Biochemist: The target is a bacterial transporter: MSKEQPNNPLHGVTLEQVVVKLQEHYGWNGLAERIDINCFKSDPSVKSSLKFLRKTQWARDKVEHLYISTFEKRFPWK

The starting nanobody is: EVKLVESGGGLVQPGGSLRLSCAASGFTFDFYAMGWYRQTPGKQRDLVADIGSLGDAKYGDSVKGRFTISRDNTKNTVYLQMNSLKPEDTAVYYCARGSDDPDTDEYYWGQGTQVTVSS

A model of the two together, with the target as the first chain:
């Protein structure tokens, strides 16, 4: 089934899904190593992370960019 | 509107070098893997090199060690440095942007730039 391309790999992905998938992939320690924000270091949780990221655009941008790079589809090699 | 514009092709002798550029617009460049394909008449486009959003590169076996893909996210541009060129590298080279949709391989393409390697 063909889909329209939205020119945005975050299309249909919530910020909660971003944080959950990243935490599952890297763990809180791995996230803290890659993005230096306190909500990943001090008593981390999905809930506290969402609260901070919704208010803090620069941090949200970094988190979303990490998600994109982590889960991106590459070109089909033979 | 997504737009990819290749440049830097030309005629070069075997052993020579060329640097291809692909200027991108109409999307958030940082978010996408980018690739270079090449095509000879009557054949399918062959993936030559790709580069992820973090800059990690992969290459086809026939070009490893000779070609280098890179990106400059501040200029929305992807490059292909081609060294030690051979006649079999003669092709139209296309820049490609990856698909948003995991279920399809509907890529965006530029119009291509001709590379000719001949004595």
């Amino acid at each position: 089934m063909s889909k329209e391309q939205p020119n945005n790999p975050l299309h249909g992905v919530t910020l909660e899904q971003v944080v959950v998938k990243l935490q599952e992939h890297y763990g809180w320690n791995g996230l803290a190593e890659r993005i230096d924000i306190n909500c990943f270091k001090s008593d981390p949780s999905v809930k506290s992370s969402l609260k901070f990221l919704r208010k803090t655009q620069w941090a949200r941008d970094k988190v979303e960019h990490l998600y994109i790079s982590t889960f991106e589809k590459r070109f089909p090699w033979k | 509107e997504v737009k990819l514009v290749e440049s830097g092709g030309g005629l070069v002798q075997p052993g020579g070098s060329l640097r291809l550029s692909c200027a991108a617009s109409g999307f958030t460049f940082d978010f996408y893997a980018m690739g270079w394909y090449r095509q000879t008449p009557g054949k399918q486009r062959d993936l030559v090199a790709d580069i992820g959003s973090l800059g990690d590169a992969k290459y086809g076996d026939s070009v490893k060690g000779r070609f280098t893909i890179s990106r400059d996210n501040t200029k929305n541009t992807v490059y292909l440095q081609m060294n030690s060129l051979k006649p079999e590298d003669t092709a139209v080279y296309y820049c490609a942007r990856g698909s948003d949709d995991p279920d399809t391989d509907e890529y965006y393409w530029g119009q291509g730039t001709q590379v000719t390697v001949s004595s």

How does it sit?

Structural biologist: All structures and binding outcomes here are computational predictions, not assay results. With each chain numbered sequentially, CDR1 meets target Asn7, Pro9 and the helix bearing His65. CDR2 and the framework hold the target loop from Glu72 to Trp77, while CDR3 spans that loop and the target's N-terminal stretch.

Biochemist: What do the nanobody mutations Gly52Asn and Ala96Trp do?

Structural biologist: Gly52 grazes target Glu72 and Arg74, and Ala96 rests against target Phe75. Predicted binding is far weaker, with no reliable pose. Either larger side chain may crowd the loop.

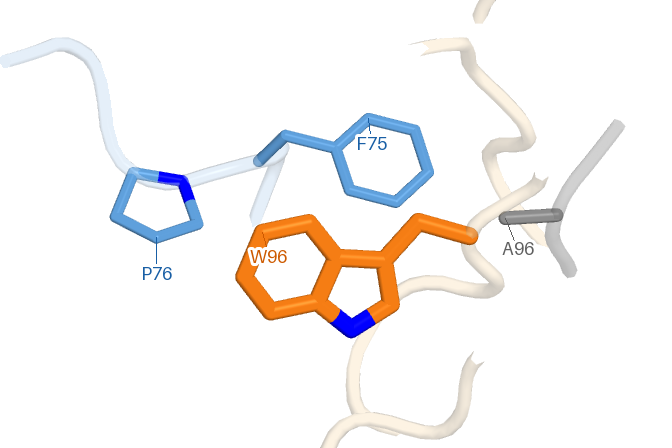
Ala96Trp beside target Phe75 and Pro76, with the old side chain gray, the new one orange and target residues blue. Throughout, dashed lines are the polar contacts of just the one model drawn; some don't hold up in repeat predictions, and the text doesn't count them.

Biochemist: And Ile51Leu with Asp56Tyr?

Structural biologist: Ile51 skims target Arg74, which Asp56 holds by a salt bridge and backbone hydrogen bond, close to target Glu72's like charge. The pair is predicted to impair binding, and its placement is uncertain. Losing the bridge may outweigh any relief from repulsion.

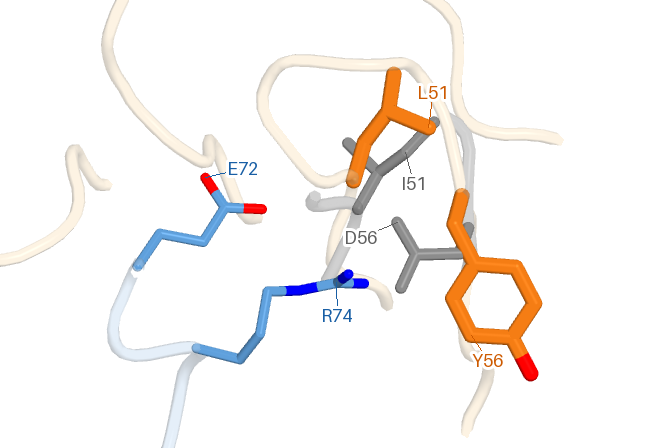
Asp56Tyr and Ile51Leu near target Glu72 and Arg74.

Biochemist: What about Tyr32Arg and Ala96Met?

Structural biologist: Tyr32 lies against target Asn7 and Pro9 and hydrogen-bonds to the backbone there; Ala96 touches target Phe75. Predicted binding is reduced, and no dependable pose emerges. The missing ring or added bulk at 96 could be responsible.

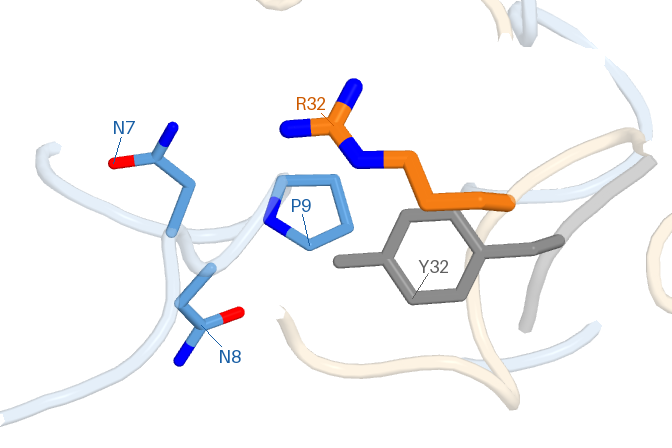
Tyr32Arg with target Asn7, Asn8 and Pro9.

Biochemist: Leu54Asn alone?

Structural biologist: Leu54, in CDR2, leans on Ser69 of the target helix. The variant is predicted to bind more tightly and becomes the incumbent, the design that subsequent mutations build on and are judged against. Asn54 keeps the contact, and binder Asp56 no longer sits close to target Glu72. An amide probably suits this polar spot better.

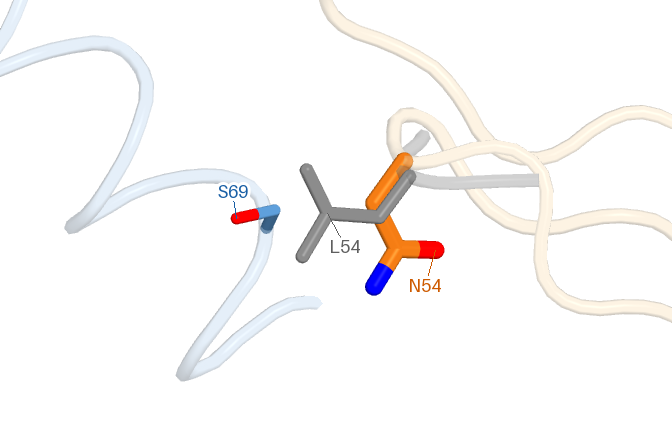
Leu54Asn beside target Ser69.

Biochemist: How does Asp100Glu fare?

Structural biologist: Asp100, in CDR3, contacts target Pro6 and Asn7, hydrogen-bonding to the latter's backbone. Predicted binding is essentially unchanged, so the incumbent stays. Glutamate keeps those contacts and adds a bond to target Asn8's backbone, suggesting either acid fits.

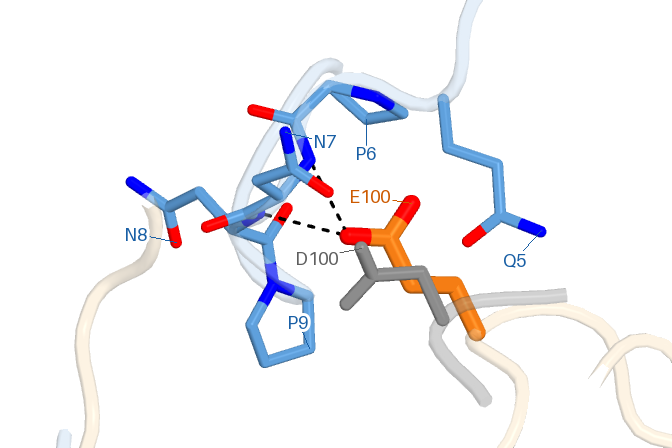
Asp100Glu along target Gln5 through Pro9.

Biochemist: And Phe31Ser?

Structural biologist: Phe31 nestles against target Pro9, His65 and Ile68. Predicted binding is about level, and the mutation is dropped. Serine loses target His65, but new hydrogen bonds from binder Gly26 and Thr28 to target Asn7 may compensate.

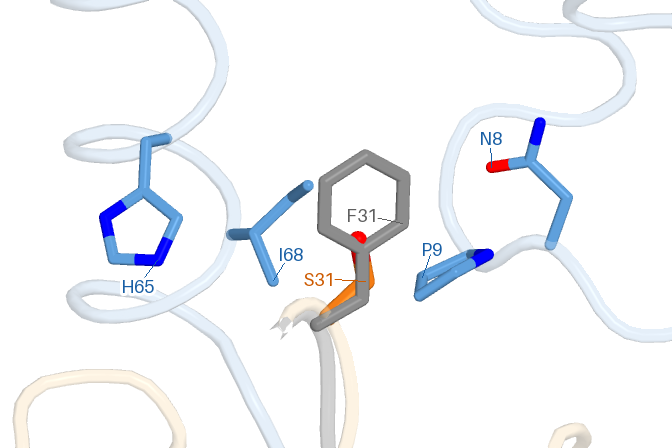
Phe31Ser among target Asn8, Pro9, His65 and Ile68.

Biochemist: What happens with Asp50Leu?

Structural biologist: Asp50 forms a salt bridge with target Arg74 and hydrogen bonds with target Trp77 and Phe75's backbone. Predicted binding is greatly reduced, without a credible pose. Leucine is similar in size but makes none of those bonds, so polarity appears essential here.

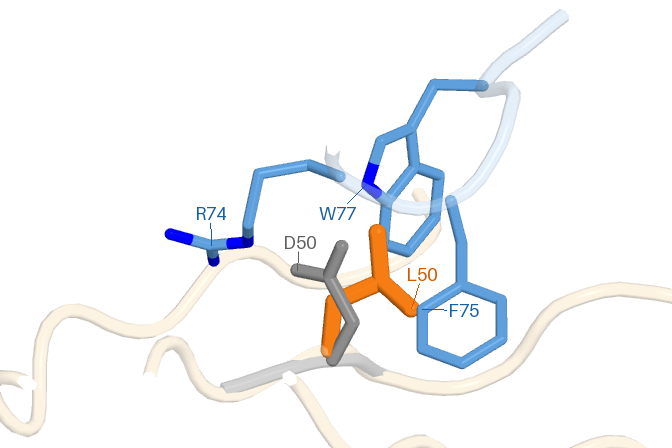
Asp50Leu overlaid on the earlier pose, with target Arg74, Phe75 and Trp77.

Biochemist: Ser53Tyr?

Structural biologist: Ser53 hydrogen-bonds to target Glu72 through both backbone and side chain. This variant underperforms badly in silico and cannot be placed reliably. The ring probably lacks room beside the target helix.

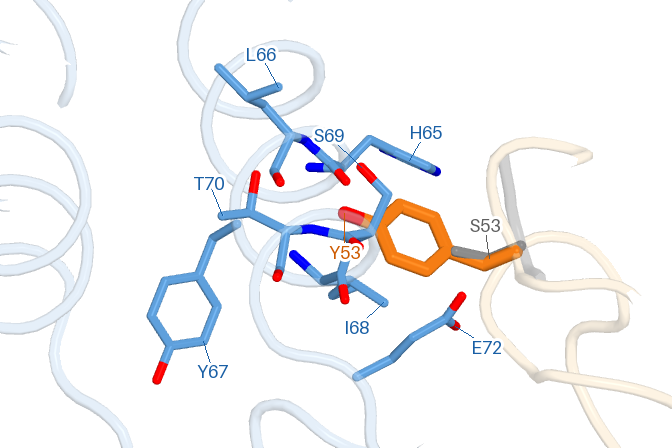
Ser53Tyr overlaid on the earlier pose, with target His65 through Thr70 and Glu72.

Biochemist: What does Gly35Tyr do?

Structural biologist: Gly35, in CDR1, only brushes target Phe75. Predicted binding is weaker. Tyr35 contacts that phenylalanine and bonds to its backbone, but binder Tyr37 and Asp50 lose their hold on it. The newcomer seems to displace more useful contacts.

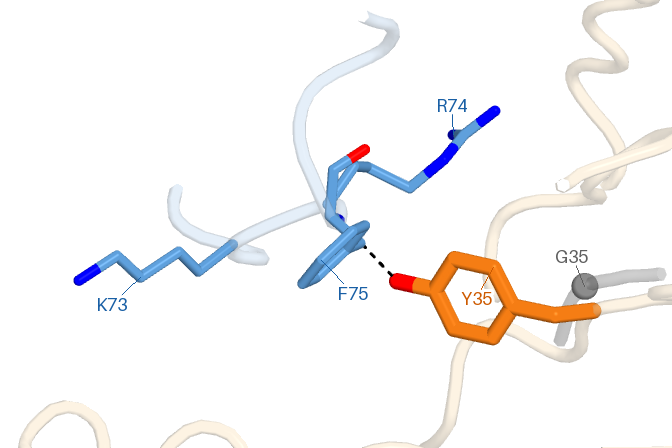
Gly35Tyr near target Lys73, Arg74 and Phe75.

Biochemist: How about Lys58Asp, Thr104Asp and Tyr107Phe together?

Structural biologist: Lys58 rests on target Trp77, Thr104 grazes target Lys73, and Tyr107 covers target Phe75 and Pro76. Predicted binding is improved, making this the incumbent. Asp58 keeps the tryptophan contact and takes over binder Asp56's salt bridge to target Arg74. Phe107 preserves the ring contacts, while Asp104 finds no steady partner. Reversing the charge near the arginine plausibly helps, though no mutation is isolated.

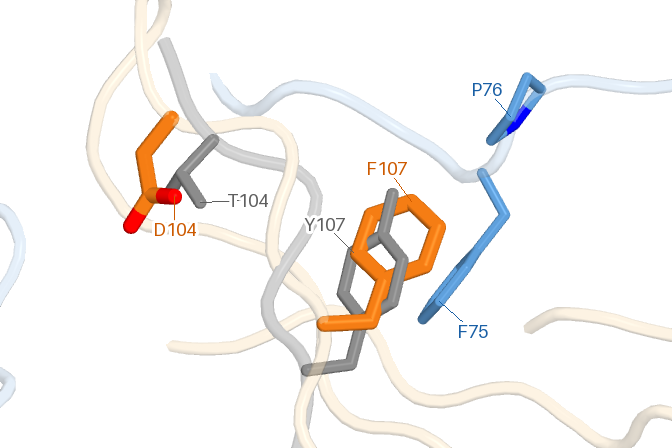
Tyr107Phe and Thr104Asp with target Phe75 and Pro76.

Biochemist: And Ser53Phe, Gly98Pro and Phe107Ile?

Structural biologist: Ser53 bonds to target Glu72, Gly98 skims target Phe75, and Phe107 lies on target Phe75 and Pro76. The combination is predicted to bind more weakly. Phe53 gains helix contacts but loses the hydroxyl's bond, Pro98 meets target Lys73 and Phe75, and Ile107 gives up target Pro76. The losses at 53 and 107 may outweigh the new packing.

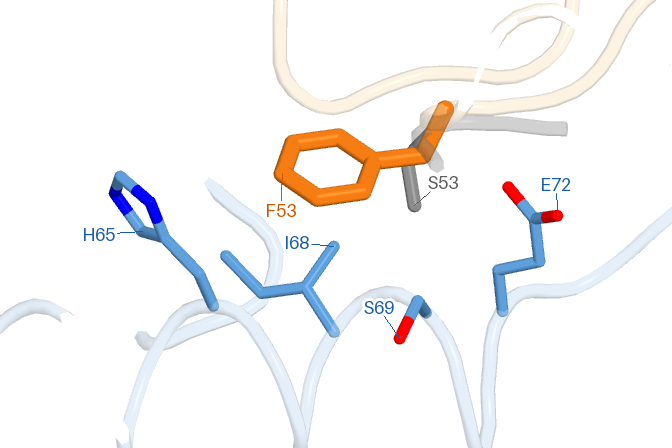
Ser53Phe beside target His65, Ile68, Ser69 and Glu72.

Biochemist: What of Ala57Val, Tyr59Arg and Tyr108Met?

Structural biologist: The original residues only graze target Arg74, Trp77 and Asn7, respectively. The trio underperforms in silico. Arg59 stays marginal, and the other two make no lasting contact. The cost may be indirect, since binder Tyr32, Pro102 and Phe107 all lose interactions.

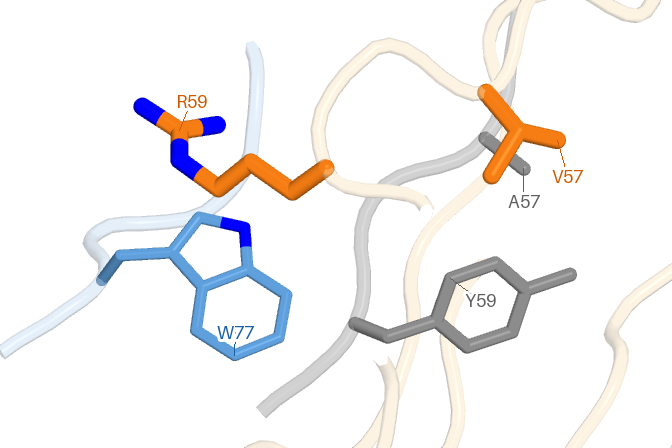
Tyr59Arg and Ala57Val near target Trp77, with the old binder overlaid on the new pose.

Biochemist: Asp30Thr, Ala33Arg and Asp50Ile?

Structural biologist: Asp30 hydrogen-bonds to target His65, Ala33 lightly borders the target loop, and Asp50 grips target Arg74, Phe75 and Trp77. Predicted binding is much weaker, with no trustworthy pose. Losing Asp50 could suffice, judging by Asp50Leu, although arginine beside a basic loop may also hurt.

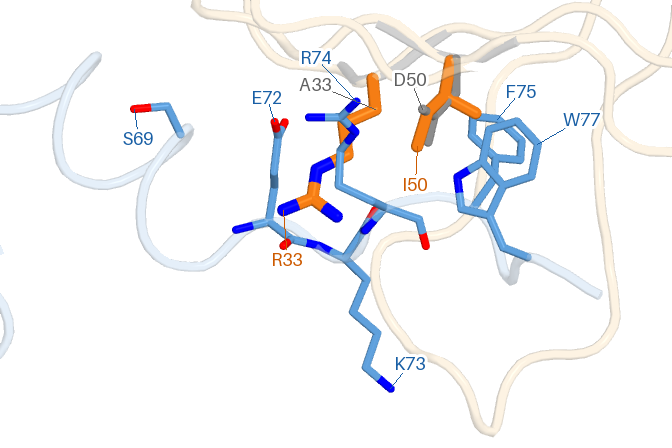
Asp50Ile and Ala33Arg overlaid on the earlier pose, with target Ser69, Glu72 through Phe75, and Trp77.

Biochemist: What about Gly98Pro with Ser99Asp?

Structural biologist: Gly98 scarcely reaches target Phe75, and Ser99 has no consistent partner. This pair outperforms the incumbent in silico and replaces it. Pro98 settles against target Lys73 and Phe75, while Asp99 forms a salt bridge with that lysine and touches target Met1 and Gln5. Proline may stiffen CDR3 while the acid links both target segments, but their contributions are not separated.

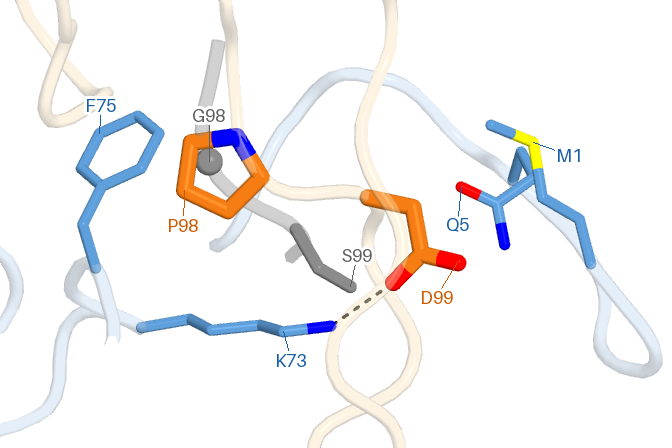
Ser99Asp and Gly98Pro among target Met1, Gln5, Lys73 and Phe75.

Biochemist: And Ala33Tyr with Gly52Gln?

Structural biologist: Ala33 now sits against target Phe75, and Gly52 brushes target Glu72 and Arg74. The mutations are predicted to impair binding severely, leaving the pose unresolved. The target loop probably needs the space that one or both small residues leave.

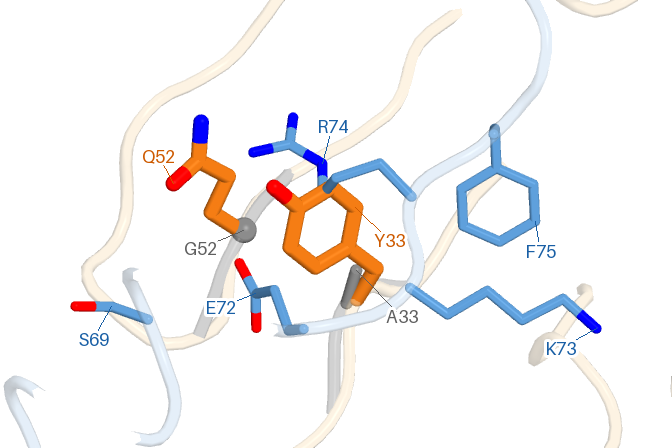
Ala33Tyr and Gly52Gln overlaid on the earlier pose, with target Ser69 and Glu72 through Phe75.

Biochemist: How do Ser53Leu, Asp99Gly and Phe107Ala fare?

Structural biologist: Ser53 bonds to target Glu72, Asp99 pairs with target Lys73, and Phe107 covers target Phe75 and Pro76. Predicted binding is sharply reduced. Leu53 touches the helix, but positions 53 and 99 now hydrogen-bond only through their backbones, and Ala107 hardly reaches target Phe75. The lost hydroxyl, charge and ring may all contribute.

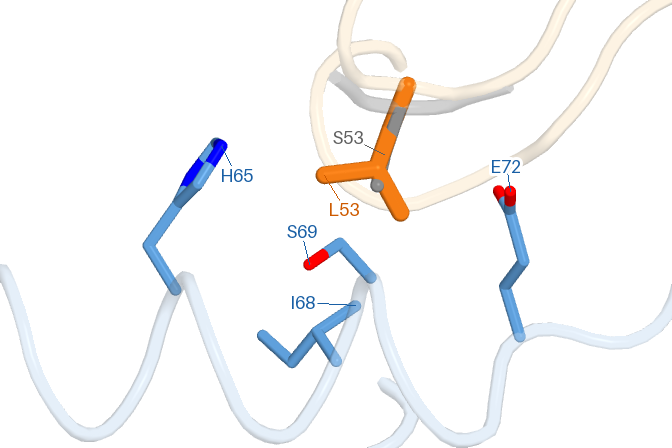
Ser53Leu with target His65, Ile68, Ser69 and Glu72.

Biochemist: Asp100Asn by itself?

Structural biologist: Asp100 lies along target Gln5 and Pro6, with hydrogen bonds to target Gln5 and Asn7. The variant is predicted to bind more weakly. Asn100 bonds only to target Pro6's backbone, and binder Asp99 and Asp101 lose N-terminal contacts. Since glutamate is tolerated in an earlier round, charge seems to matter more than length.

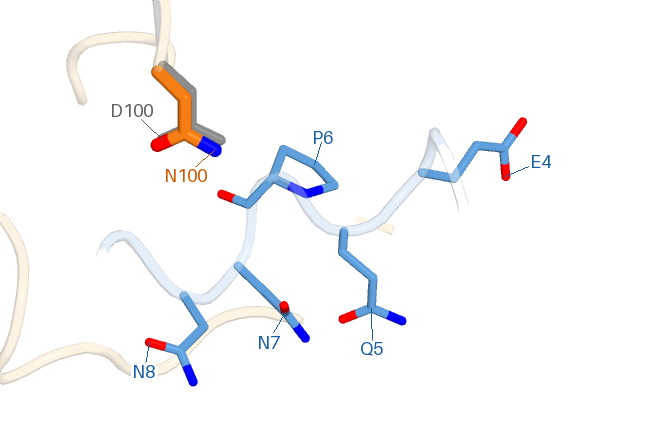
Asp100Asn along target Glu4 through Asn8.

Biochemist: And Ile51Val with Tyr59Met?

Structural biologist: Ile51 and Tyr59 make glancing contact with target Arg74 and Trp77, respectively. Predicted binding is about the same, so the incumbent stands. Both replacements remain peripheral, which probably explains the tolerance.

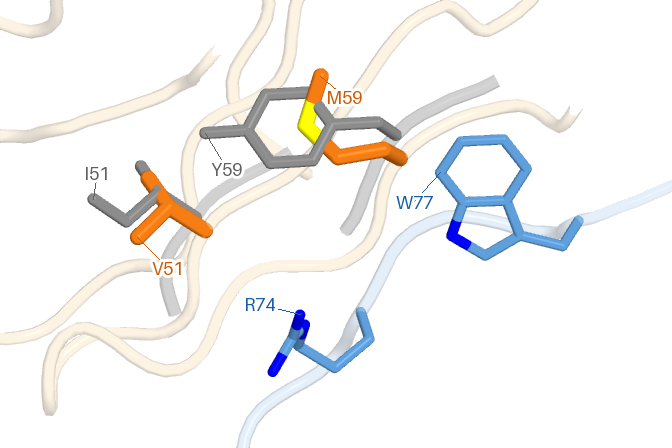
Ile51Val and Tyr59Met near target Arg74 and Trp77.

Biochemist: What do Asp30Pro, Asp99Ser and Glu106Thr do?

Structural biologist: Asp30 bonds to target His65, Asp99 pairs with target Lys73, and Glu106 bonds to target Met1's backbone. Predicted binding is far weaker. Pro30 and Thr106 have no stable contacts, Ser99 offers the lysine only hydrogen bonds, and binder Asp103 loses its salt bridge to target Lys3. Removing these acids together likely erodes charge complementarity.

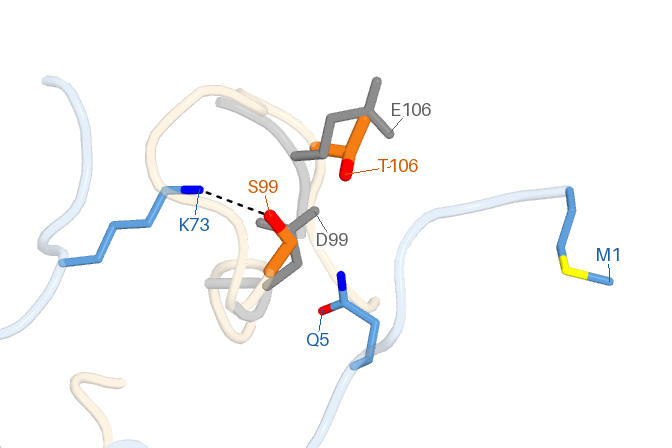
Asp99Ser and Glu106Thr with target Met1, Gln5 and Lys73.

Biochemist: Which design is best overall?

Structural biologist: The incumbent carrying Leu54Asn, Lys58Asp, Gly98Pro, Ser99Asp, Thr104Asp and Tyr107Phe: EVKLVESGGGLVQPGGSLRLSCAASGFTFDFYAMGWYRQTPGKQRDLVADIGSNGDADYGDSVKGRFTISRDNTKNTVYLQMNSLKPEDTAVYYCARPDDDPDDDEFYWGQGTQVTVSS

It is predicted to bind far more tightly than the start, with a confidently modelled interface in which Asp104 also forms a salt bridge with target Lys73.

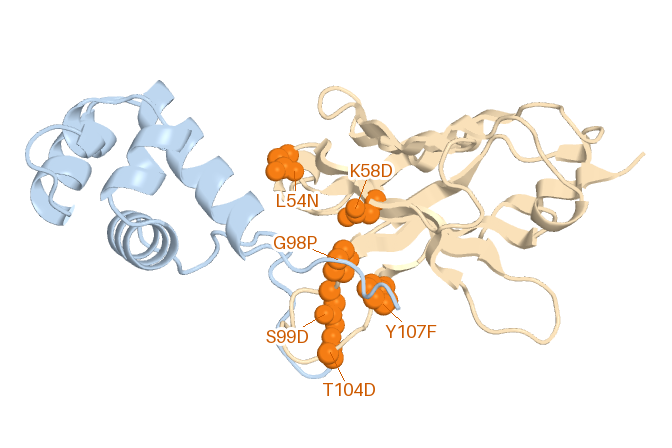
The final complex, with the target pale blue, the binder pale orange and side chains that differ from the start as orange spheres.

Biochemist: So what does this target want from a binder?

Structural biologist: The predictions favor acids facing its basic residues: binder positions 50 and 58 for target Arg74, 99 and 104 for target Lys73, and 101 and 103 for target Lys3. Single mutations most directly support Asp50, an acid at 100 along the target's N-terminal stretch, small polar Ser53 beside target Glu72, and asparagine over leucine at 54.

They also favor a nonpolar cradle for target Phe75, built from binder Tyr37, Leu47, Pro98 and an aromatic ring at 107, with Tyr32 against target Asn7 through Pro9. Binder positions 33, 35, 52 and 96 seem best kept small, though only 35 is tested alone, while 31, 51 and 59 tolerate some change. The predictions argue against stripping away the interface acids or adding bulk where the target loop settles, even when that bulk makes contacts of its own.